The target is YoeB, a bacterial endoribonuclease that serves as the toxin of a toxin-antitoxin pair. The site is made up mostly of loops, including the C-terminal tail, with some strand and helix alongside. The binder is a 121-residue nanobody.

Target sequence: MKKIAFEPEAFEQLGLWTIEDKKIFKKILELIKDIQREPFSGIGKPEALKYELQGYWSRRITDEHRLVYKVEEDLIIILSCKYHYE

Starting nanobody: QGQLVESGGGLVQPGGSLRLSCADAGDISHYFALAWYRQAPGKERELVARIIISNKTFYADFVKGRFTISRDNAKSTLYLQMNSLKPEDTAMYYCARRPSMSSSPDDYDYWGQGTRVTVSA

Computed backbone of the complex, before any changes:
């Protein structure tokens, strides 16, 4: 299983979800487990990102929020888990 | 909604420094990208610097380490620290925001009114 790393801002977002909406927090954890199982397919409509985020992927948390991540050899990097920037 | 208001421009001698500010009445943490552009008389608007989520930064080649883009989410303010200024840096400086990571990198949906920077002896 690849290790999970959060960018500092993404980690702060995750922590705030435990206060603001526990359903979103649980969904993020569910998505991360699915990414560890199958990085580029699965739940949350995985999509490859473009431009400044070339090499990153997104999965839907809710209609308003996305989990943005990058898969490396030994690591999954979580860039953001709030807003959908679309 | 959300107005972008630039400040900090002025007249400065070559080699001098200025710090530009761009205040947003809204919450800048909601936008994917924030940028500084500049436009000299008779020229097209050009990128100076861009900052995106997680503070990843991008600079135009002409910056060559002289300028630094940064943001302060608590103050809802974008900054451009400009050092070692040259006459060629004389221009109107604009801040811009882009909410979408799916748009072209130069495709901003809202622009400030600009602040003038003049570098001359």

In the starting model, the nanobody's Arg50 and Arg98 form salt bridges with YoeB's Glu52, while its Phe32, Ile53 and Met101 cover a patch that includes YoeB's Leu53, Leu79 and Tyr85. All structures here are predicted, and each effect comes from comparing computed interfaces, not from measurement. Every mutant is built on the best design so far, the incumbent, and judged against it.

## Mutant 1

F32Y+F58V+S103V ranks worse than the start. The nanobody's Phe32 (CDR1) lies against the target's Glu52, Leu53 and Tyr85, Phe58 (CDR2) meets that same glutamate, and Ser103 (CDR3) is peripheral. An added hydroxyl at 32 or a lost ring at 58 could spoil the fit, but the mutant cannot be placed reliably, so its contacts are unknown.

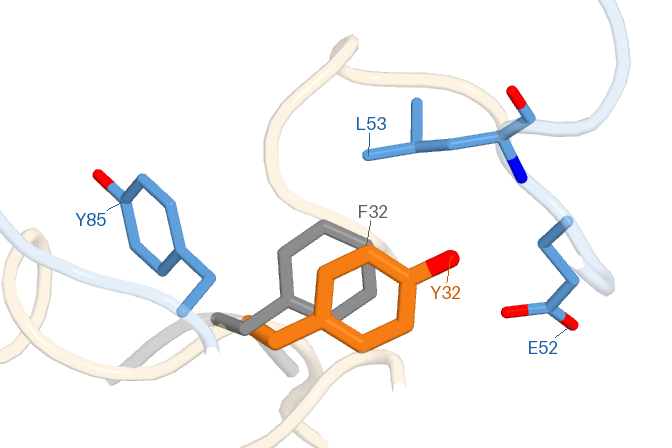
F32Y beside target Glu52, Leu53 and Tyr85, with the old side chain gray, the new one orange and target residues blue. Here and below, any dashes link polar atoms that lie close in one sampled model; some don't hold up in repeat predictions, and the text doesn't count them.

## Mutant 2

Predicted affinity is far lower for K56I+R98N+S103D. Neutral asparagine cannot replace the salt bridge from CDR3's Arg98 to the target's Glu52, whereas the nanobody's Lys56 and Ser103 only graze the surface. The lost charge is a plausible cause, though no dependable complex emerges to confirm it.

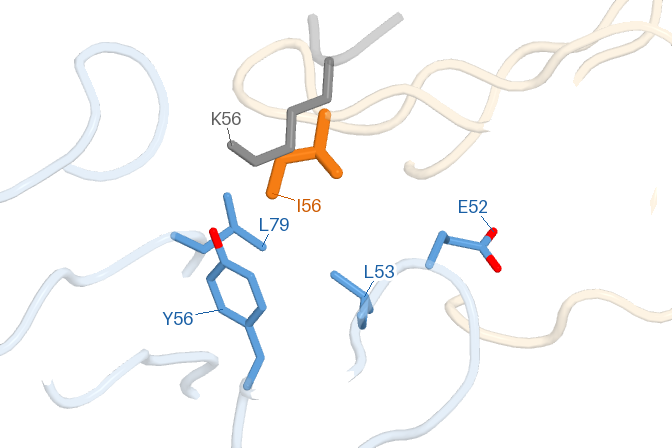
K56I near target Glu52, Leu53, Tyr56 and Leu79.

## Mutant 3

S100T+M101I+S104K is computed to be strongly unfavorable. Both CDR3 serines make only light contact, but Met101 rests against the target's Leu49, Leu53 and Tyr85 and shares a backbone hydrogen bond with that tyrosine. Beta-branched isoleucine may not follow methionine's long, flexible path, although the mutant's placement is too uncertain to tell.

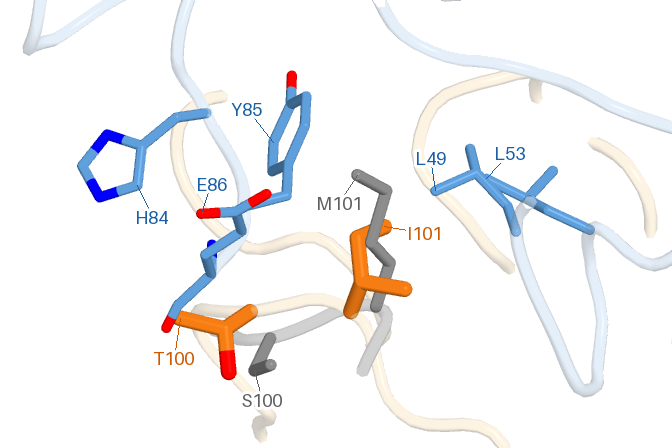
M101I and S100T laid onto the incumbent's pose, with target Leu49, Leu53, Tyr85 and Glu86.

## Mutant 4

With I53M+S100N+S104I, the design ranks far worse. Ile53 in CDR2 normally sits against the target's Leu79 and Tyr85. Methionine keeps the hydrophobicity but changes the shape, which may matter here. Without a trustworthy model, that effect cannot be separated from the two changes at the edge of CDR3.

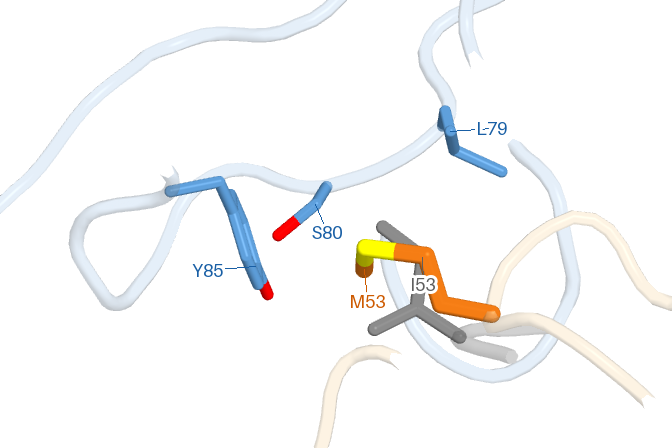
I53M with target Leu79, Ser80 and Tyr85.

## Mutant 5

S29G+H30D+P105L sharply lowers predicted affinity and leaves the binding mode unresolved. In the incumbent, His30 leans on the target's Tyr83 and hydrogen-bonds to it, while Pro105 meets the target's Tyr51 and Glu52. Both rings disappear, and glycine at the lightly engaged position 29 may also loosen CDR1.

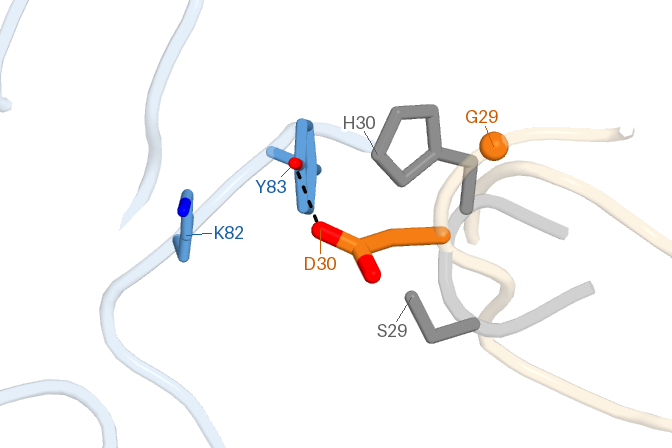
H30D and S29G beside target Lys82 and Tyr83.

## Mutant 6

Y31N+R50V+I53L ranks far worse. The nanobody's Tyr31 has little contact to lose, but valine at 50 removes a salt bridge to the target's Glu52, and leucine at 53 moves the branch point facing the target's Leu79 and Tyr85. Either CDR2 change could be responsible, and no reliable structure distinguishes them.

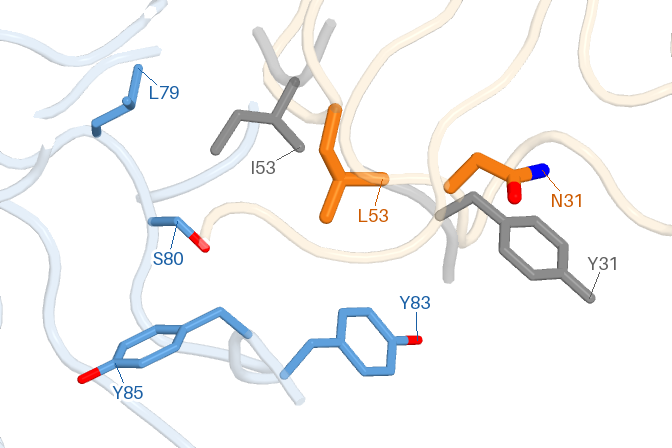
I53L and Y31N near target Leu79, Ser80, Tyr83 and Tyr85.

## Mutant 7

The computed effect of P99R+S102W+S104W is heavily unfavorable. The original CDR3 residues only skim the target around Tyr51, Tyr85 and Glu86, so lost contacts do not explain it. Two bulky indoles might crowd or reshape the loop, but the prediction settles on no clear arrangement.

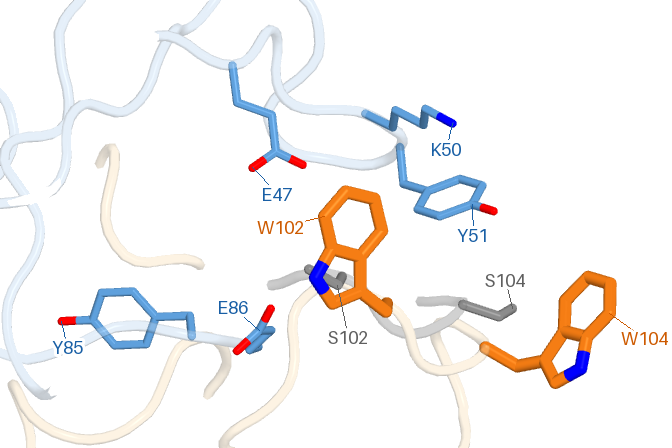
S102W and S104W with target Lys50, Tyr51, Tyr85 and Glu86.

## Mutant 8

For K56S+R98K+S100G, predicted affinity is much lower, and the starting design remains the incumbent. Of the replaced residues, only Arg98 is firmly engaged. Lysine keeps its charge but may lack the reach and geometry to pair with the target's Glu52, and glycine could slacken CDR3. Both are inferences, since the new contacts are unresolved.

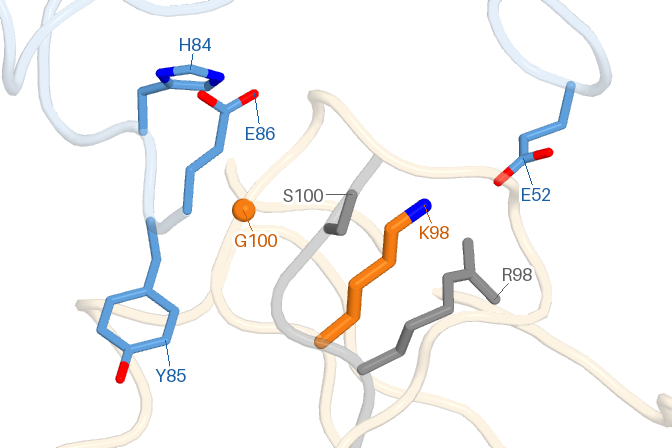
S100G and R98K near target Glu52, His84, Tyr85 and Glu86.

## Mutant 9

S100T+S103E+S104K ranks far better and becomes the incumbent. Where the serines hardly reached the surface, Thr100 now nestles against the target's Tyr85 and Glu86, and Glu103 lies along the target's Tyr51, probably helped by their extra carbons. Lys104 makes no consistent contact.

Elsewhere, the nanobody's Asp27 gains a hydrogen bond to the target's Tyr83, and the backbones of Ser29 and Ser102 bond to the target's Tyr85 and Glu52, respectively. In CDR2, Ser54 gives up its hydrogen bonds and Phe58 its packing. Mutant 3 also contains S100T and S104K, so the gap between the two reflects keeping Met101, adding Glu103, or both.

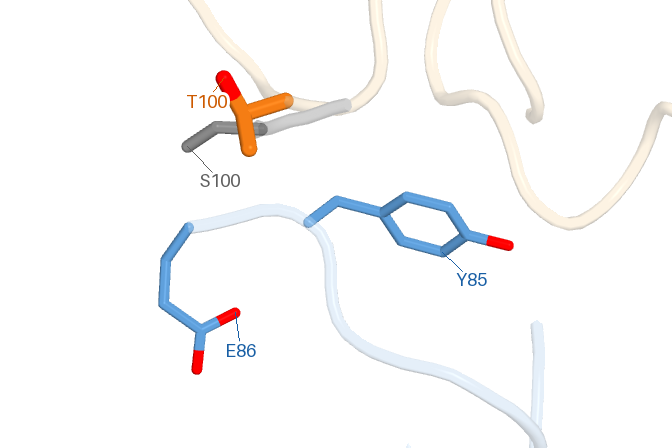
S100T beside target Tyr85 and Glu86.

## Mutant 10

Against the new incumbent, F32I+I53W+S102T is computed to be highly unfavorable. It removes the ring lying against the target's Glu52, Leu53 and Tyr85 and puts a large one beside the target's Leu79, possibly leaving a gap next to a clash. Threonine could in principle keep Ser102's backbone bond, but no credible complex is available to check.

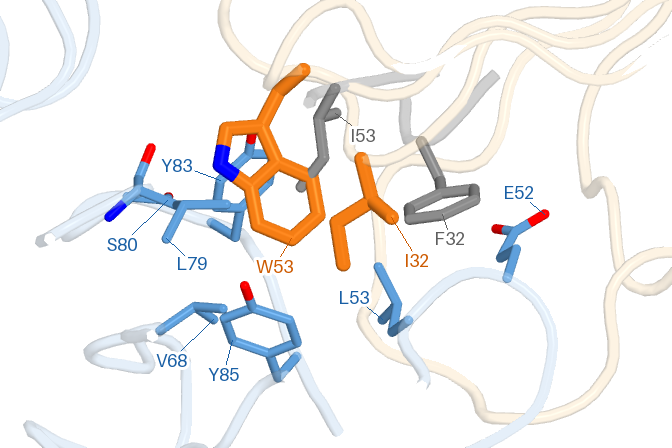
I53W and F32I among target Glu52, Leu53, Leu79 and Tyr85.

## Mutant 11

S54G+P99R+S102I leaves predicted affinity about unchanged and is not carried forward. Gly54 loosens the contact with the target's Leu79, Ile102 loses the backbone bond to the target's Glu52, and position 99 stays marginal. The nanobody's Met101 trades packing against the target's Tyr85 and Glu86 for its Tyr51, while Ile53 and Lys56 pick up the target's Leu53 and Tyr56. Gains and losses appear to cancel.

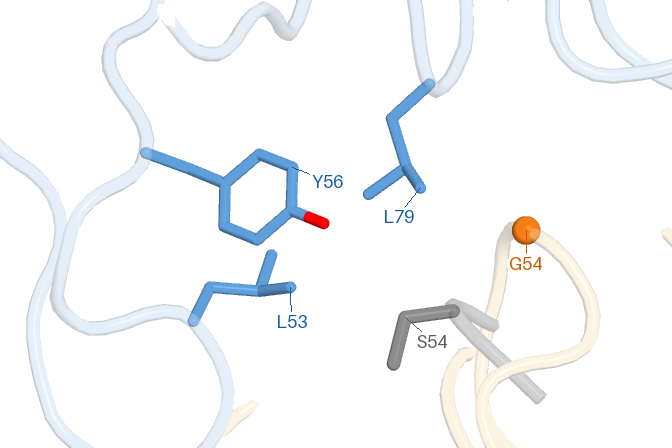
S54G with target Leu53, Tyr56 and Leu79.

## Mutant 12

M101K+S102E+E103W ranks far worse, with no convincing placement on YoeB. Lysine brings a charge to where Met101 fits against the target's Leu53, Tyr85 and Glu86, and partly burying it may be costly despite the nearby acid. The other substitutions alter residues touching the target's Glu52 and Tyr51, so they may share the blame.

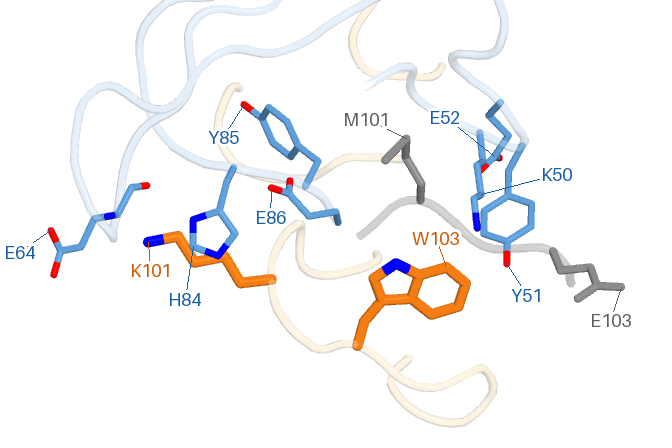
M101K and E103W laid onto the incumbent's pose, with target Tyr51, Glu52, Tyr85 and Glu86.

## Mutant 13

H30V+Y31M+S54Y gives lower predicted affinity. Tyr54 extends serine's contact with the target's Leu79 to its Leu53, Tyr56, Val68 and Ser80, and Lys56 gains a hydrogen bond to the backbone of the target's Glu52. However, Ile53 leaves the target's Leu79, Val30 and Met31 make no lasting contact, and the nanobody's Asp27 and Ser29 lose their hydrogen bonds. Releasing CDR1 seems to outweigh the gains in CDR2.

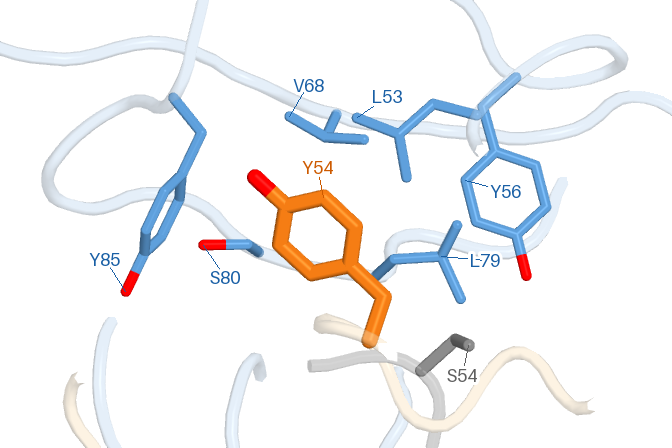
S54Y among target Leu53, Tyr56, Val68, Leu79 and Ser80.

## Mutant 14

S54G+M101I+P105G is computed to be very unfavorable, and the nanobody shifts on the target. Both glycines make only glancing contact. Ile101 touches the target's Leu53 and Tyr83 but lacks methionine's backbone bond to the target's Tyr85. CDR1 loses its hold on both tyrosines, while CDR2 gains contact with the target's Glu9 and Glu52. This adds suspicion to M101I without isolating it.

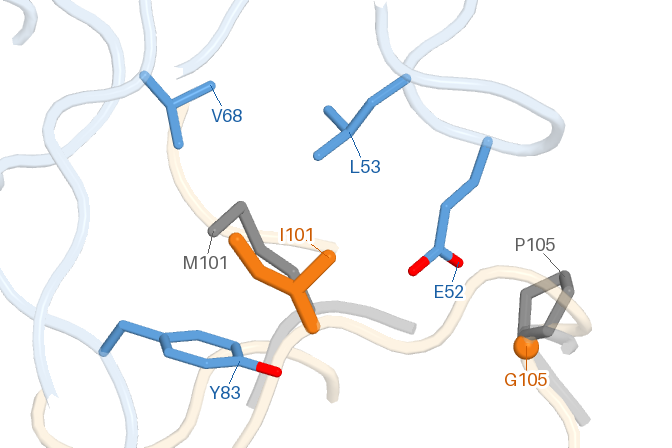
M101I and P105G with the old binder laid onto the new pose, near target Glu52, Leu53, Val68 and Tyr83.

## Mutant 15

Predicted affinity falls steeply with R98W+P99E+S102R. Tryptophan cannot form Arg98's salt bridge to the target's Glu52, and a glutamate at 99 brings negative charge toward an already acidic region. Arginine at 102 apparently does not compensate, though the new geometry is undetermined.

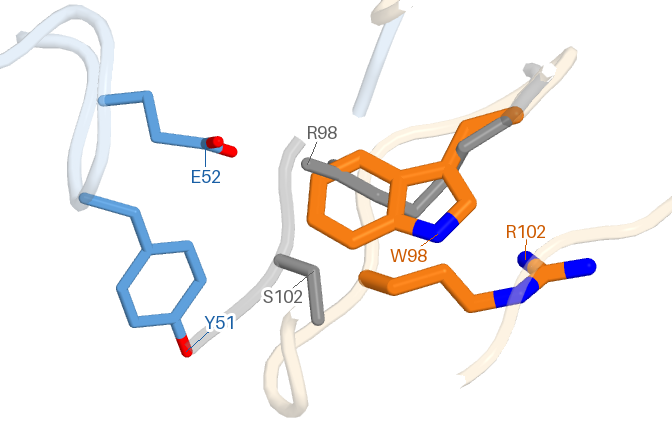
S102R and R98W laid onto the incumbent's pose, beside target Tyr51 and Glu52.

## Mutant 16

S29N+I53F+S102R ranks far worse and yields no well-defined complex. The nanobody's Ser29 and Ser102 bond through their backbones, which the replacements could in principle also do. Phenylalanine, meanwhile, may fit poorly where compact Ile53 meets the target's Leu79 and Tyr85.

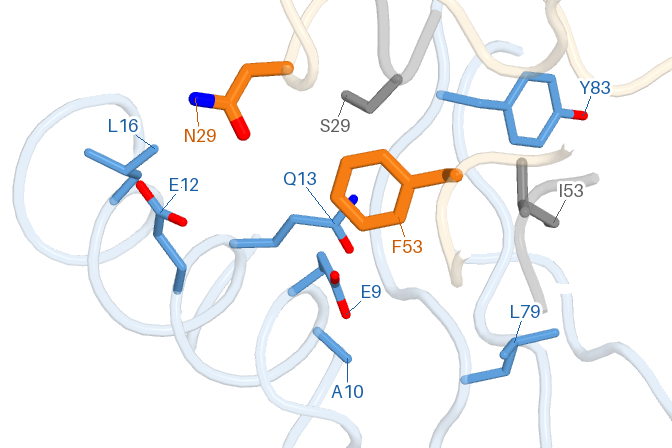
I53F and S29N near target Glu9, Gln13, Leu79 and Tyr83.

## Mutant 17

Predicted affinity is higher with S29W+H30R+P99K, which becomes the incumbent. Trp29 keeps serine's backbone bond to the target's Tyr85, spreads across the target's Glu9, Gln13, Ser80 and Tyr83, and adds hydrogen bonds to its Ser80 and Tyr85. Arg30 rests on the target's Tyr83 as histidine did, and Lys99 remains peripheral. The indole, with its broad face and polar NH, is the likeliest contributor, although it is not tested alone.

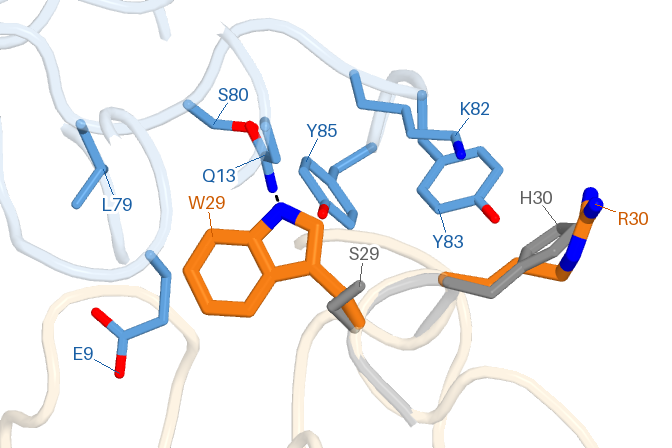
S29W and H30R with target Glu9, Gln13, Ser80, Tyr83 and Tyr85.

## What YoeB wants from a binder

Mutant 17 is the best design overall, carrying S29W+H30R+P99K+S100T+S103E+S104K. It ranks far better than the start, and its interface is predicted with moderate confidence.

Final nanobody: QGQLVESGGGLVQPGGSLRLSCADAGDIWRYFALAWYRQAPGKERELVARIIISNKTFYADFVKGRFTISRDNAKSTLYLQMNSLKPEDTAMYYCARRKTMSEKPDDYDYWGQGTRVTVSA

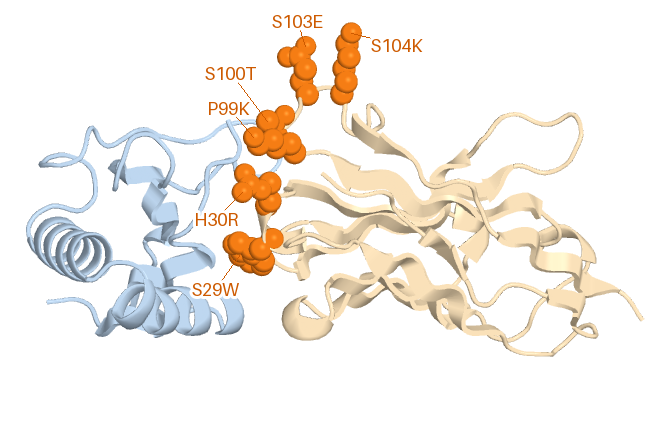
The final complex, with the target pale blue, the nanobody pale orange and side chains that differ from the start as orange spheres.

The predictions favor a hydrophobic center of Phe32, Ile53 and Met101 over the target's Leu53, Leu79 and Tyr85, with Arg98 pairing with the target's Glu52. Every mutant that alters one of these four nanobody residues ranks worse, even with a conservative replacement, although other substitutions always come along.

Around that center, the models favor gripping YoeB's tail with two loops. In CDR1, that means a hydrogen-bonding Asp27, a large aromatic at 29, and histidine or arginine at 30 against the target's Tyr83. In CDR3, it means a small, branched Thr100 against the target's Tyr85 and Glu86, with the longer Glu103 reaching the target's Tyr51. Nanobody positions 54, 99 and 102 look more permissive in some combinations.

The predictions argue against reshaping or charging the hydrophobic center, replacing Arg98, or buying extra CDR2 contact at the cost of CDR1's hold on the target's Tyr83 and Tyr85.